Side-chain edits in a minibinder against an RNA polymerase sigma factor

The target is an RNA polymerase sigma factor from Planctomycetota, or possibly one domain of it. Sigma factors direct bacterial RNA polymerase to promoters. The site considered here is formed by helices and nearby loops, and it mixes charged side chains, many of them arginines, with nonpolar ones.

Target sequence: MNETSLSLLHRLRHAPESESWNRLVNLYAPLIRAWLRKYDVQDCDADDLVQEVLLAVSKDLDKFEHHGRPGAFRGWLKAILVNRLRIFWRGRGRRPEARGDSDIDARIAQLDDPASEMSRIWDREHDQYVLRQLLTLAEPHFEPNTWKAFYRVALEGAKPDVVAQEMGISLNAVCLAKSRVTRRLRQESAGLIESSSSFFTKS

The starting binder, 81 residues long: SVEAARRELARTRKEEPELFIPKALELADELENSSDAGLTEDQLAFKEFLRLVKKEFKAAGGKLSKDEKGIFRAQFFVHHD

Modelled complex:
């Protein structure tokens, strides 16, 4: 008789607060907002949609299964976003001054087509944006000289022996710095971005 | 092939990093009309990376800033190399 009430309380207790959730929100909220603005969603509506998308992610994240496929997470996130945009544009089409049915249908068709320019723009911008944010988030975790050596080689395209001479450190130290930062970035981007085919057999 | 192009760009990144963008543009042109049939998702992503470099190069009027070049090199290095 009272089992339904206990079940409801149990479900409410399974909405955990975690540092991982805050990290995901901080990483993705600006990306989703920027994407929505490109598709004619006004700023106030964009903020509401960002919150709705992230809430949907929080409710369904434990059901998402990566299965080792590159881009599976961004594809899953895009599907959630497309669904929320579909609902938003249906509501907009019912407003008295917004009766452009063919325009709404065209936008929905573009979002539904994974080969569309809109869908490819999302994939491209997602990976580039996440890399830019991971670079910013990763920097404080390294000593300044380690980060500088990596940045000179990886982003500025300097040769490692030139960087070693400029910084007064060994060539081996430059190569180690590059390797350590790159490994951290690959680890943090795993599952979010189309990763390289370099994965490991565990023994 | 797409995999041969990826290896050539990786070599350029290591040996002649100042030529990274010119080489990426060259490979983008070589692969422009190639079929996507039979490509892995990683290979498709690399083709799309090359298209992005070409698109941004054209949008910038044939000159990428140092920062733009840098992020493309890093994007390749972390995700496609």
């Amino acid at each position: 008789m009272n089992e339904t009430s206990l079940s409801l309380l149990h479900r409410l207790r399974h909405a955990p607060e975690s540092e991982s959730w805050n990290r995901l929100v901080n990483l993705y909220a600006p990306l989703i907002r920027a994407w929505l603005r490109k598709y004619d969603v006004q700023d106030c509506d964009a903020d509401d949609l960002v919150q709705e998308v992230l809430l949907a992610v929080s409710k369904d994240l434990d059901k998402f299964e990566h299965h080792g496929r590159p881009g599976a997470f961004r594809g899953w996130l895009k599907a959630i976003l497309v669904n929320r945009l579909r609902i938003f544009w249906r509501g907009r089409g019912r407003r008295p001054e917004a009766r452009g049915d063919s325009d709404i249908d065209a936008r929905i068709a573009q979002l539904d087509d994974p080969a569309s320019e809109m869908s490819r723009i999302w994939d491209r911008e997602h990976d580039q944006y996440v890399l830019r944010q991971l670079l910013t988030l990763a920097e404080p975790h390294f000593e300044p000289n380690t980060w500088k050596a990596f940045y000179r080689v990886a982003l500025e395209g300097a040769k490692p022996d030139v960087v070693a001479q400029e910084m007064g450190i060994s060539l081996n130290a430059v190569c180690l710095a590059k390797s350590r930062v790159t490994r951290r970035l690959r680890q943090e981007s795993a599952g979010l971005i189309e990763s390289s085919s370099s994965f490991f057999t565990k023994s | 092939s797409v995999e041969a192009a990826r290896r050539e760009l990786a070599r350029t990144r290591k040996e002649e990093p100042e030529l990274f963008i010119p080489k990426a543009l060259e490979l983008a042109d070589e692969l422009e009309n190639s079929s996507d049939a039979g490509l892995t998702e990683d290979q498709l992503a690399f083709k799309e990376f090359l298209r992005l470099v070409k698109k941004e190069f054209k949008a910038a009027g044939g000159k990428l800033s140092k920062d733009e070049k840098g992020i493309f090199r890093a994007q390749f290095f972390v995700h496609h190399d």

Every structure and outcome below is computed, and none has been tested in the laboratory. Each mutant is compared with the parent, meaning the best design so far. The first parent is the starting binder, which the calculation cannot place on the target with confidence.

Ala74→Leu, in the binder's fourth helix, ranks lower than the parent. Leucine adds nonpolar bulk where there was only a methyl group, but neither design has a reliable placement, so no contact explains the result.

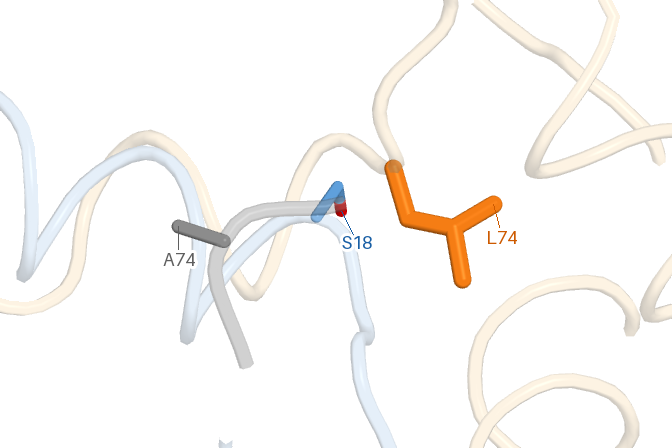
Ala74→Leu near target Ser18, with the old binder laid onto the new pose, the old side chain in gray, the new one in orange and the target residue in blue. In every panel, a dashed line is a polar contact in that particular model; the text counts only contacts that most of the models share.

Ile71→Asn/Phe77→Val is disfavored by the calculation. On the same helix, one edit makes a nonpolar side chain polar and the other trades an aromatic ring for a small branched group. The binding mode remains uncertain, and the two effects cannot be separated.

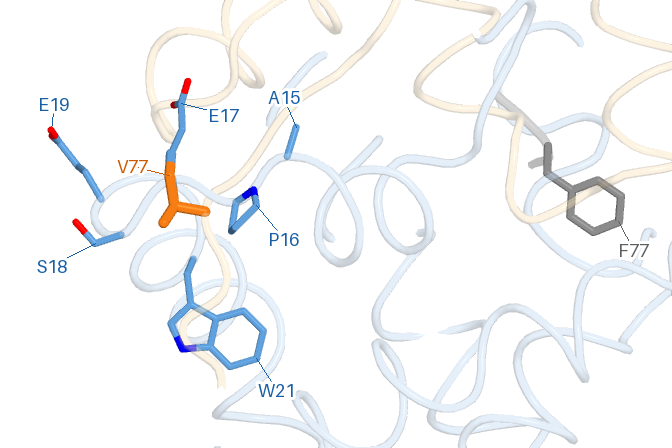
Phe77→Val, with the old binder laid onto the new pose, near target Pro16, Glu17, Ser18 and Trp21.

For Ile71→Tyr/Phe77→Trp, the predicted effect is negative. The same positions now carry large aromatic rings, yet the extra surface does not settle the binder into a dependable pose.

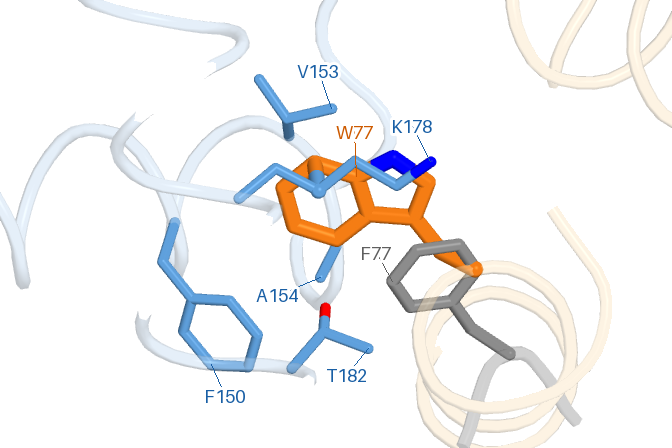
Phe77→Trp with target Phe150, Val153, Ala154, Lys178 and Thr182.

Gln75→Ile is predicted to be harmful. It replaces an amide on the fourth helix with a side chain unable to form hydrogen bonds, though the structures are too uncertain to show whether a bond is lost.

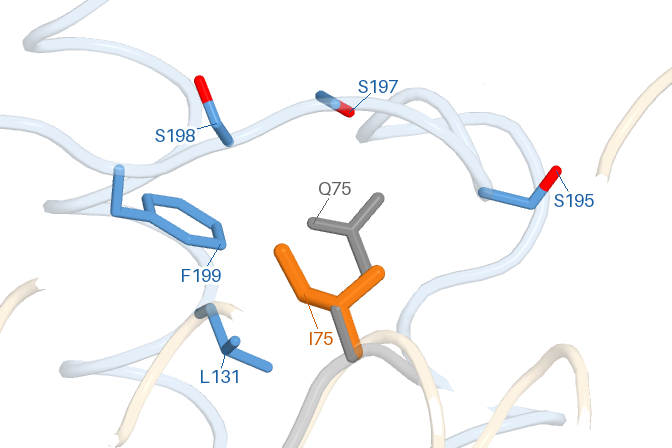
Gln75→Ile, with the old binder laid onto the new pose, near target Leu131, Ser195 and Phe199.

The calculation disfavors Ile71→Phe. The position stays nonpolar while its shape goes from branched to flat and aromatic. Shape may therefore matter here, but there are no trustworthy contacts to confirm it.

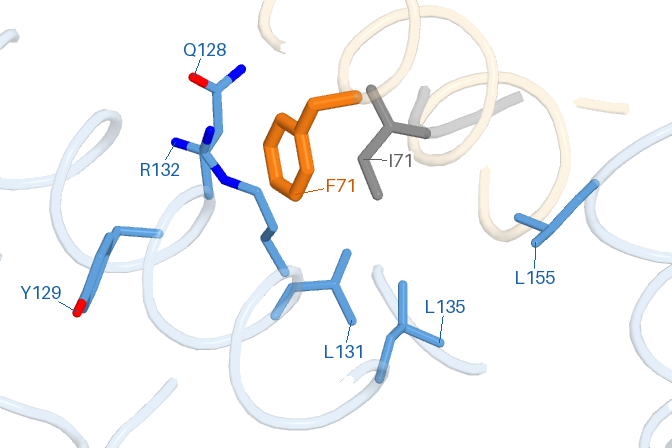
Ile71→Phe among target Gln128, Leu131, Arg132, Leu135 and Leu155.

Arg73→Ile ranks lower. The fourth helix loses a long, positively charged side chain, and again no clear pose emerges to explain the outcome. The starting binder is still the parent.

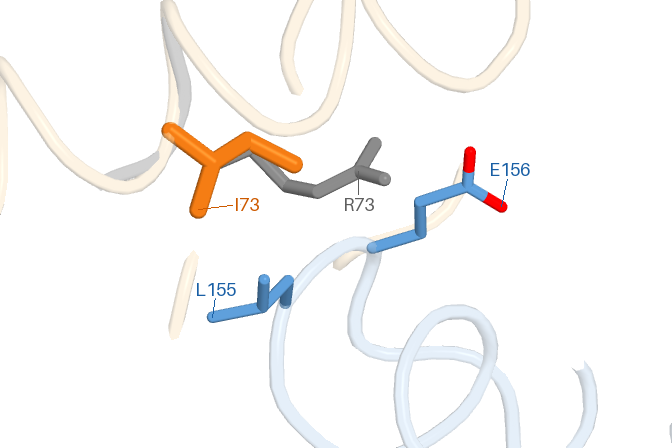
Arg73→Ile, with the old binder laid onto the new pose, beside target Leu155 and Glu156.

Phe77→Ile ranks far higher, and this mutant becomes the parent. The binder now takes a well-defined position, with Ile77 resting against target Ala154 and a backbone hydrogen bond linking it to target Arg186. A plausible reading is that isoleucine fits where the phenyl ring is too bulky, letting the fourth helix sit close to the target.

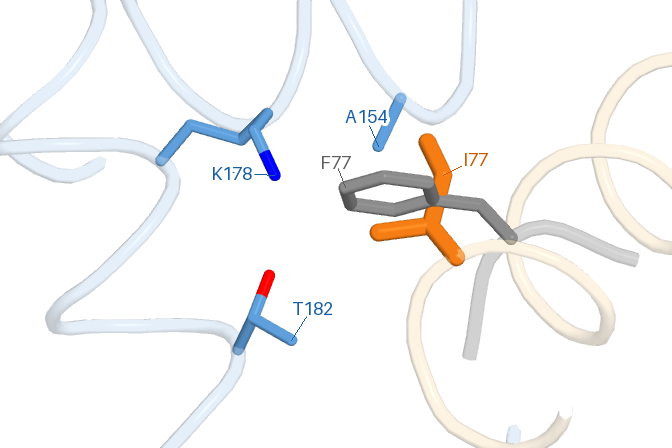
Phe77→Ile with target Ala154, Lys178 and Thr182.

Glu15→Arg/Glu56→Ala has a strongly negative predicted effect. In the parent, Glu15 on the first helix only grazes target Lys159, whereas Glu56 on the third helix lies against target Arg124 and forms a salt bridge with it. The mutant can no longer be placed reliably. Losing that bridge is a likely cause, but a new positive charge near the target's lysine could also contribute.

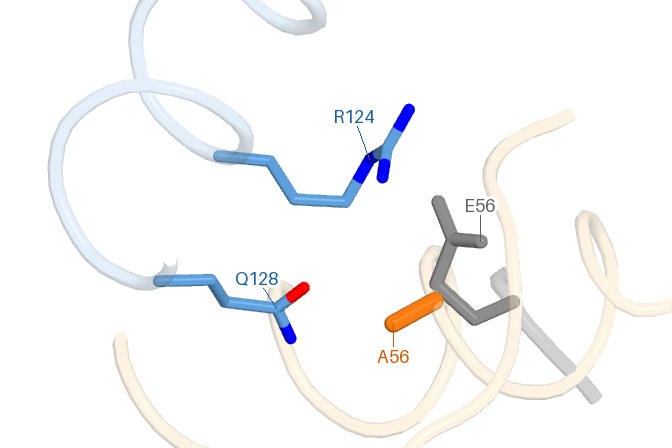
Glu56→Ala, with the mutant laid onto the parent's pose, near target Arg124 and Gln128.

Asp67→Trp/Ile77→Val is predicted to be very harmful. The parent's Asp67, on the fourth helix, forms a salt bridge with target Arg132, and its Ile77 meets target Ala154. With the charge removed from one and a carbon from the other, the pose becomes uncertain. Either edit, or both, could be responsible.

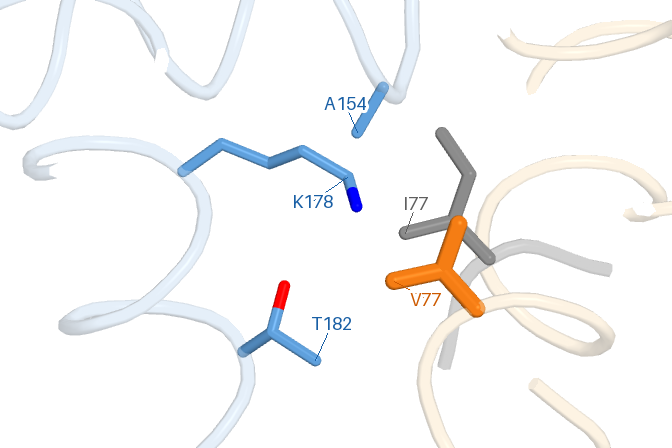
Ile77→Val with target Ala154, Lys178 and Thr182.

Glu41→Tyr/Ile71→Ala ranks far below the parent. Binder Glu41, on the third helix, lies along the target loop of Gly68, Arg69 and Pro70. Tyrosine keeps only Pro70 from that loop and reaches target Ser195 and Ser196, hydrogen bonding to the backbone of Ser195. Meanwhile, binder Ile71 covers target Gln128, Leu131 and Arg132, of which alanine reaches only Gln128. The bridge from binder Asp67 to target Arg132 also disappears. The fourth helix may be less well seated, although the tyrosine could share the blame.

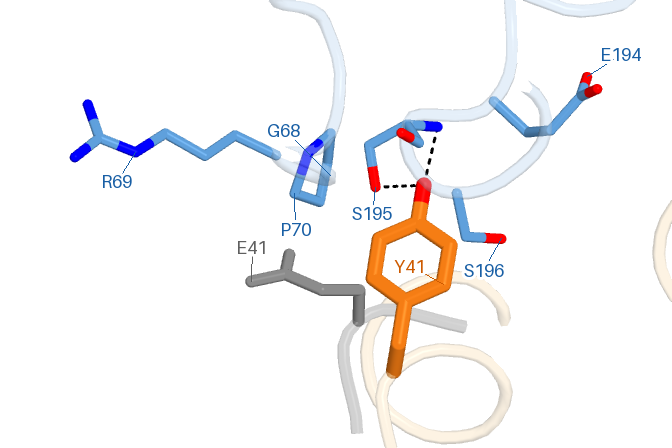
Glu41→Tyr with target Gly68, Arg69, Pro70, Ser195 and Ser196.

Leu52→Trp is favored by the calculation and is carried forward. Leucine at this third-helix position makes no consistent contact with the target, while tryptophan lies against target Ile121 and Arg124. Its broad ring probably spans a gap, and such rings suit both nonpolar side chains and the flat end of arginine. Elsewhere, binder Arg51 gains a salt bridge with target Glu117, and binder Ala45 leaves target Pro70.

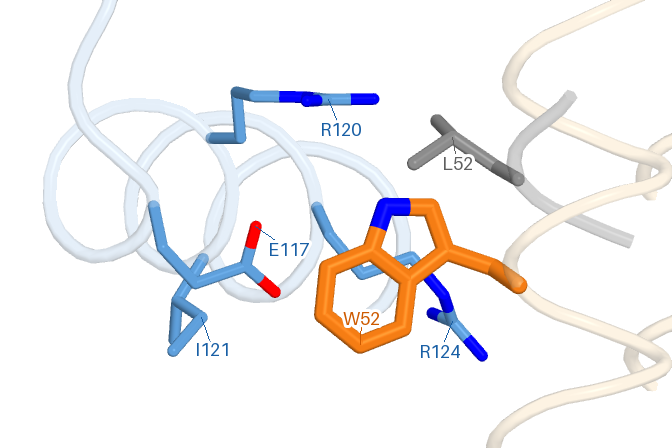
Leu52→Trp with target Glu117, Arg120, Ile121 and Arg124.

With Val78→Gln, the ranking falls sharply. Val78, on the binder's fourth helix, nestles against target Leu185 and Arg186 and has a backbone hydrogen bond to the latter. The mutant has no dependable pose, which suggests that a longer, polar side chain is poorly accommodated in this close contact.

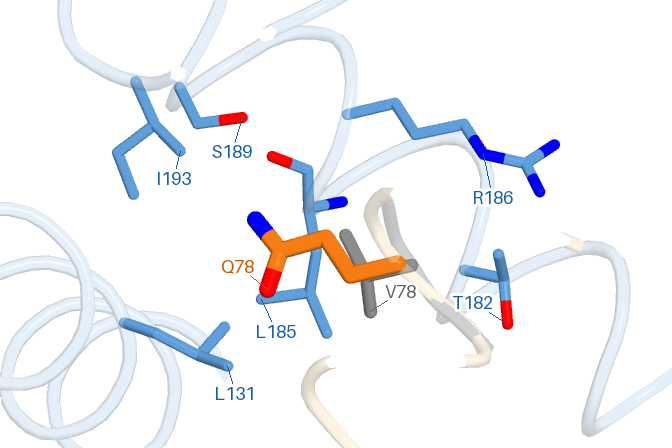
Val78→Gln, with the mutant laid onto the parent's pose, among target Leu131, Leu185, Arg186 and Ser189.

The predicted effect of Gln75→Met is negative. Binder Gln75 touches target Leu131 and hydrogen bonds to target Gln128. Methionine touches both and adds target Asp127, but gives up the hydrogen bond. The wider contact apparently does not make up for a matched polar interaction.

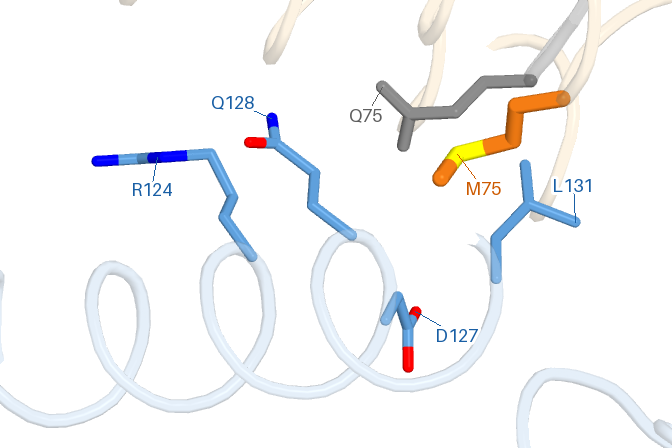
Gln75→Met with target Arg124, Asp127, Gln128 and Leu131.

Glu41→Asn/Lys55→Asp is predicted to be helpful, and both third-helix edits enter the parent. Asn41 keeps the contact with target Pro70 and adds a hydrogen bond to the backbone of target Gly68. Reversing the charge at binder position 55 switches its salt bridge from target Glu117 to target Arg120.

Neighboring residues adjust too. Binder Glu48 moves its salt bridge from target Arg120 to target Arg74, coming close to the like charge of target Asp123. Binder Ala45 returns to target Pro70, and binder Arg51 loses its bridge to target Glu117. The gain may come from this whole rearrangement, and neither edit can be credited alone.

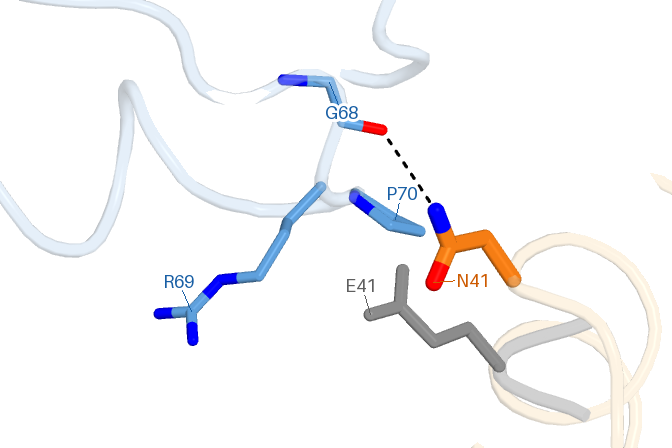
Glu41→Asn beside target Gly68, Arg69 and Pro70.

Trp52→Lys ranks lower. In the current parent, Trp52 lies across target Arg74, Asp123, Arg124 and Asp127. Lysine forms a salt bridge with Asp127 but also brings its positive charge near Arg74. Packing shifts elsewhere, and like-charge approaches at binder Glu48 and Arg51 are relieved, yet these changes seem not to replace the ring's broad contact.

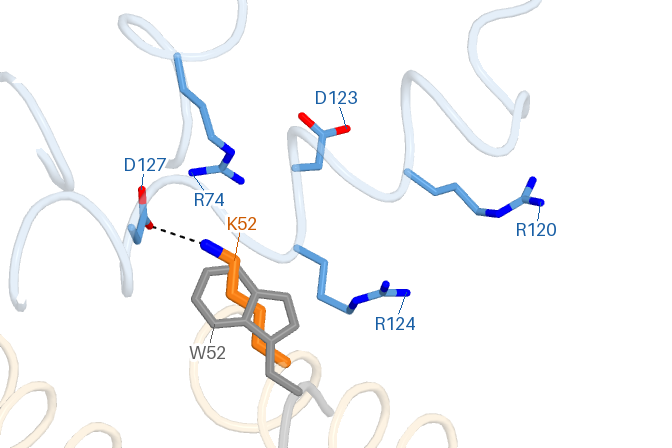
Trp52→Lys among target Arg74, Arg120, Asp123, Arg124 and Asp127.

Glu56→Gln/His79→Asn is predicted to be harmless but no improvement, so the parent stays. Gln56 still lies against target Arg124, with a hydrogen bond in place of the salt bridge. On the binder's fourth helix, His79 rests on target Ile193, while asparagine only brushes that residue and target Ser189. Unless the edits offset each other, neither the charge at position 56 nor the ring at position 79 appears essential.

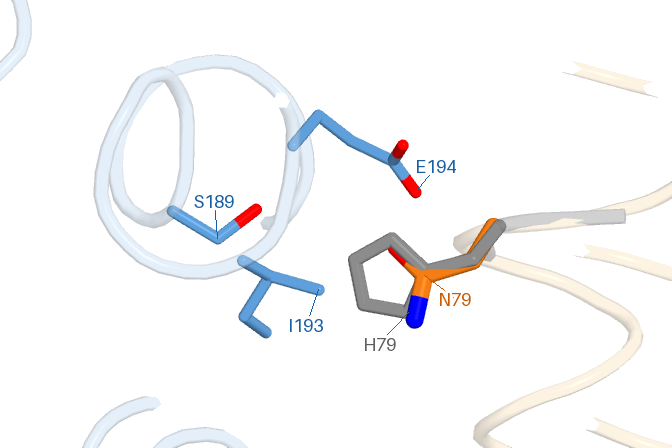
His79→Asn near target Ser189, Ile193 and Glu194.

Asp67→Trp on its own is disfavored. Tryptophan lies against target Arg132 and Leu155, but the salt bridge to Arg132 is gone, and binder Ile71 loses touch with target Leu131. Charge pairing seems to serve better here than bulk. The drop is smaller than when Ile77→Val accompanies this edit, hinting that valine has its own cost, although the parents differ.

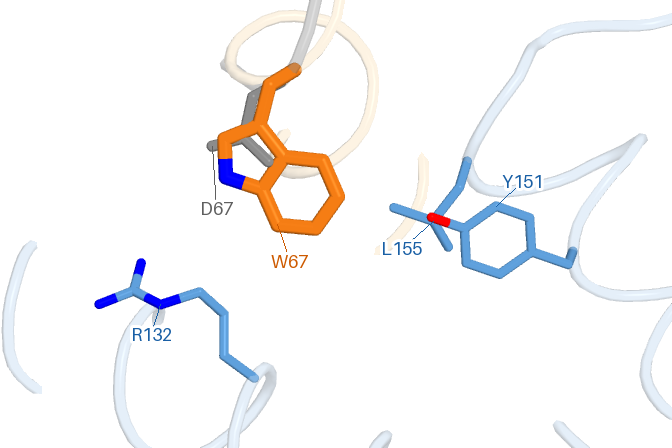
Asp67→Trp with target Arg132, Tyr151 and Leu155.

Arg13→Glu ranks about level with the parent and is not kept. On the binder's first helix, Arg13 sits near the like charge of target Lys178. Glutamate turns this into a salt bridge, and binder Ile77 also gains contact with Lys178. These changes look favorable, so the contacts do not explain the flat outcome.

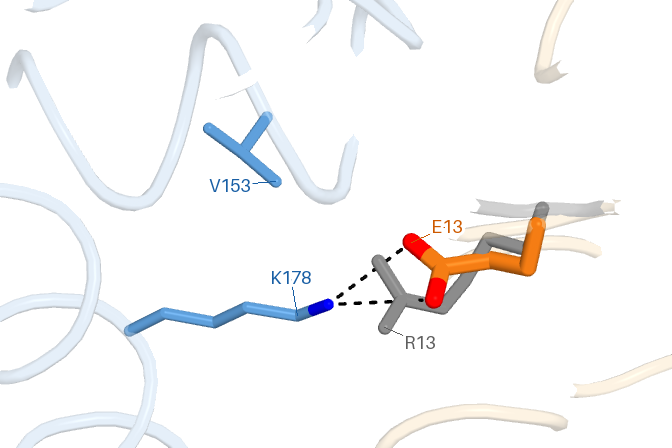
Arg13→Glu near target Val153 and Lys178.

The best design overall carries Glu41→Asn/Leu52→Trp/Lys55→Asp/Phe77→Ile. It ranks far higher than the starting binder, and its interface is predicted with confidence.

Its sequence: SVEAARRELARTRKEEPELFIPKALELADELENSSDAGLTNDQLAFKEFLRWVKDEFKAAGGKLSKDEKGIFRAQFIVHHD

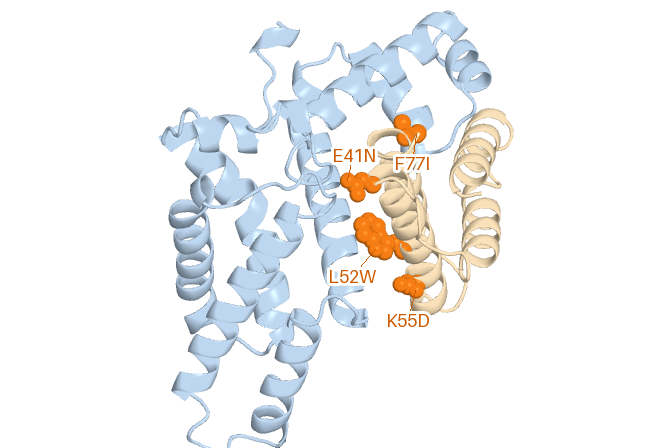
The whole final complex, with the target in pale blue, the binder in pale orange and the side chains that differ from the start as orange spheres.

Against this target, the predictions favor an interface carried by the binder's third and fourth helices. On the fourth, they favor branched nonpolar side chains of moderate size: Ile77 against target Ala154, Val78 against target Leu185 and Arg186, and Ile71 across target Gln128, Leu131 and Arg132. Alongside these they favor matched polar partners, with binder Gln75 hydrogen bonding to target Gln128 and binder Asp67 pairing with target Arg132.

On the third helix, the predictions favor a broad aromatic ring at position 52 and a polar partner for target Arg124 at position 56, either glutamate or apparently glutamine. Binder Asn41 and Asp55 are favored as a pair, facing the target's Gly68 loop and Arg120 respectively. The calculations argue against phenylalanine at binder positions 71 and 77, a longer polar side chain at 78, lysine at 52, leucine at 74, and nonpolar replacements at 67, 73 or 75, even where a replacement touches more of the target.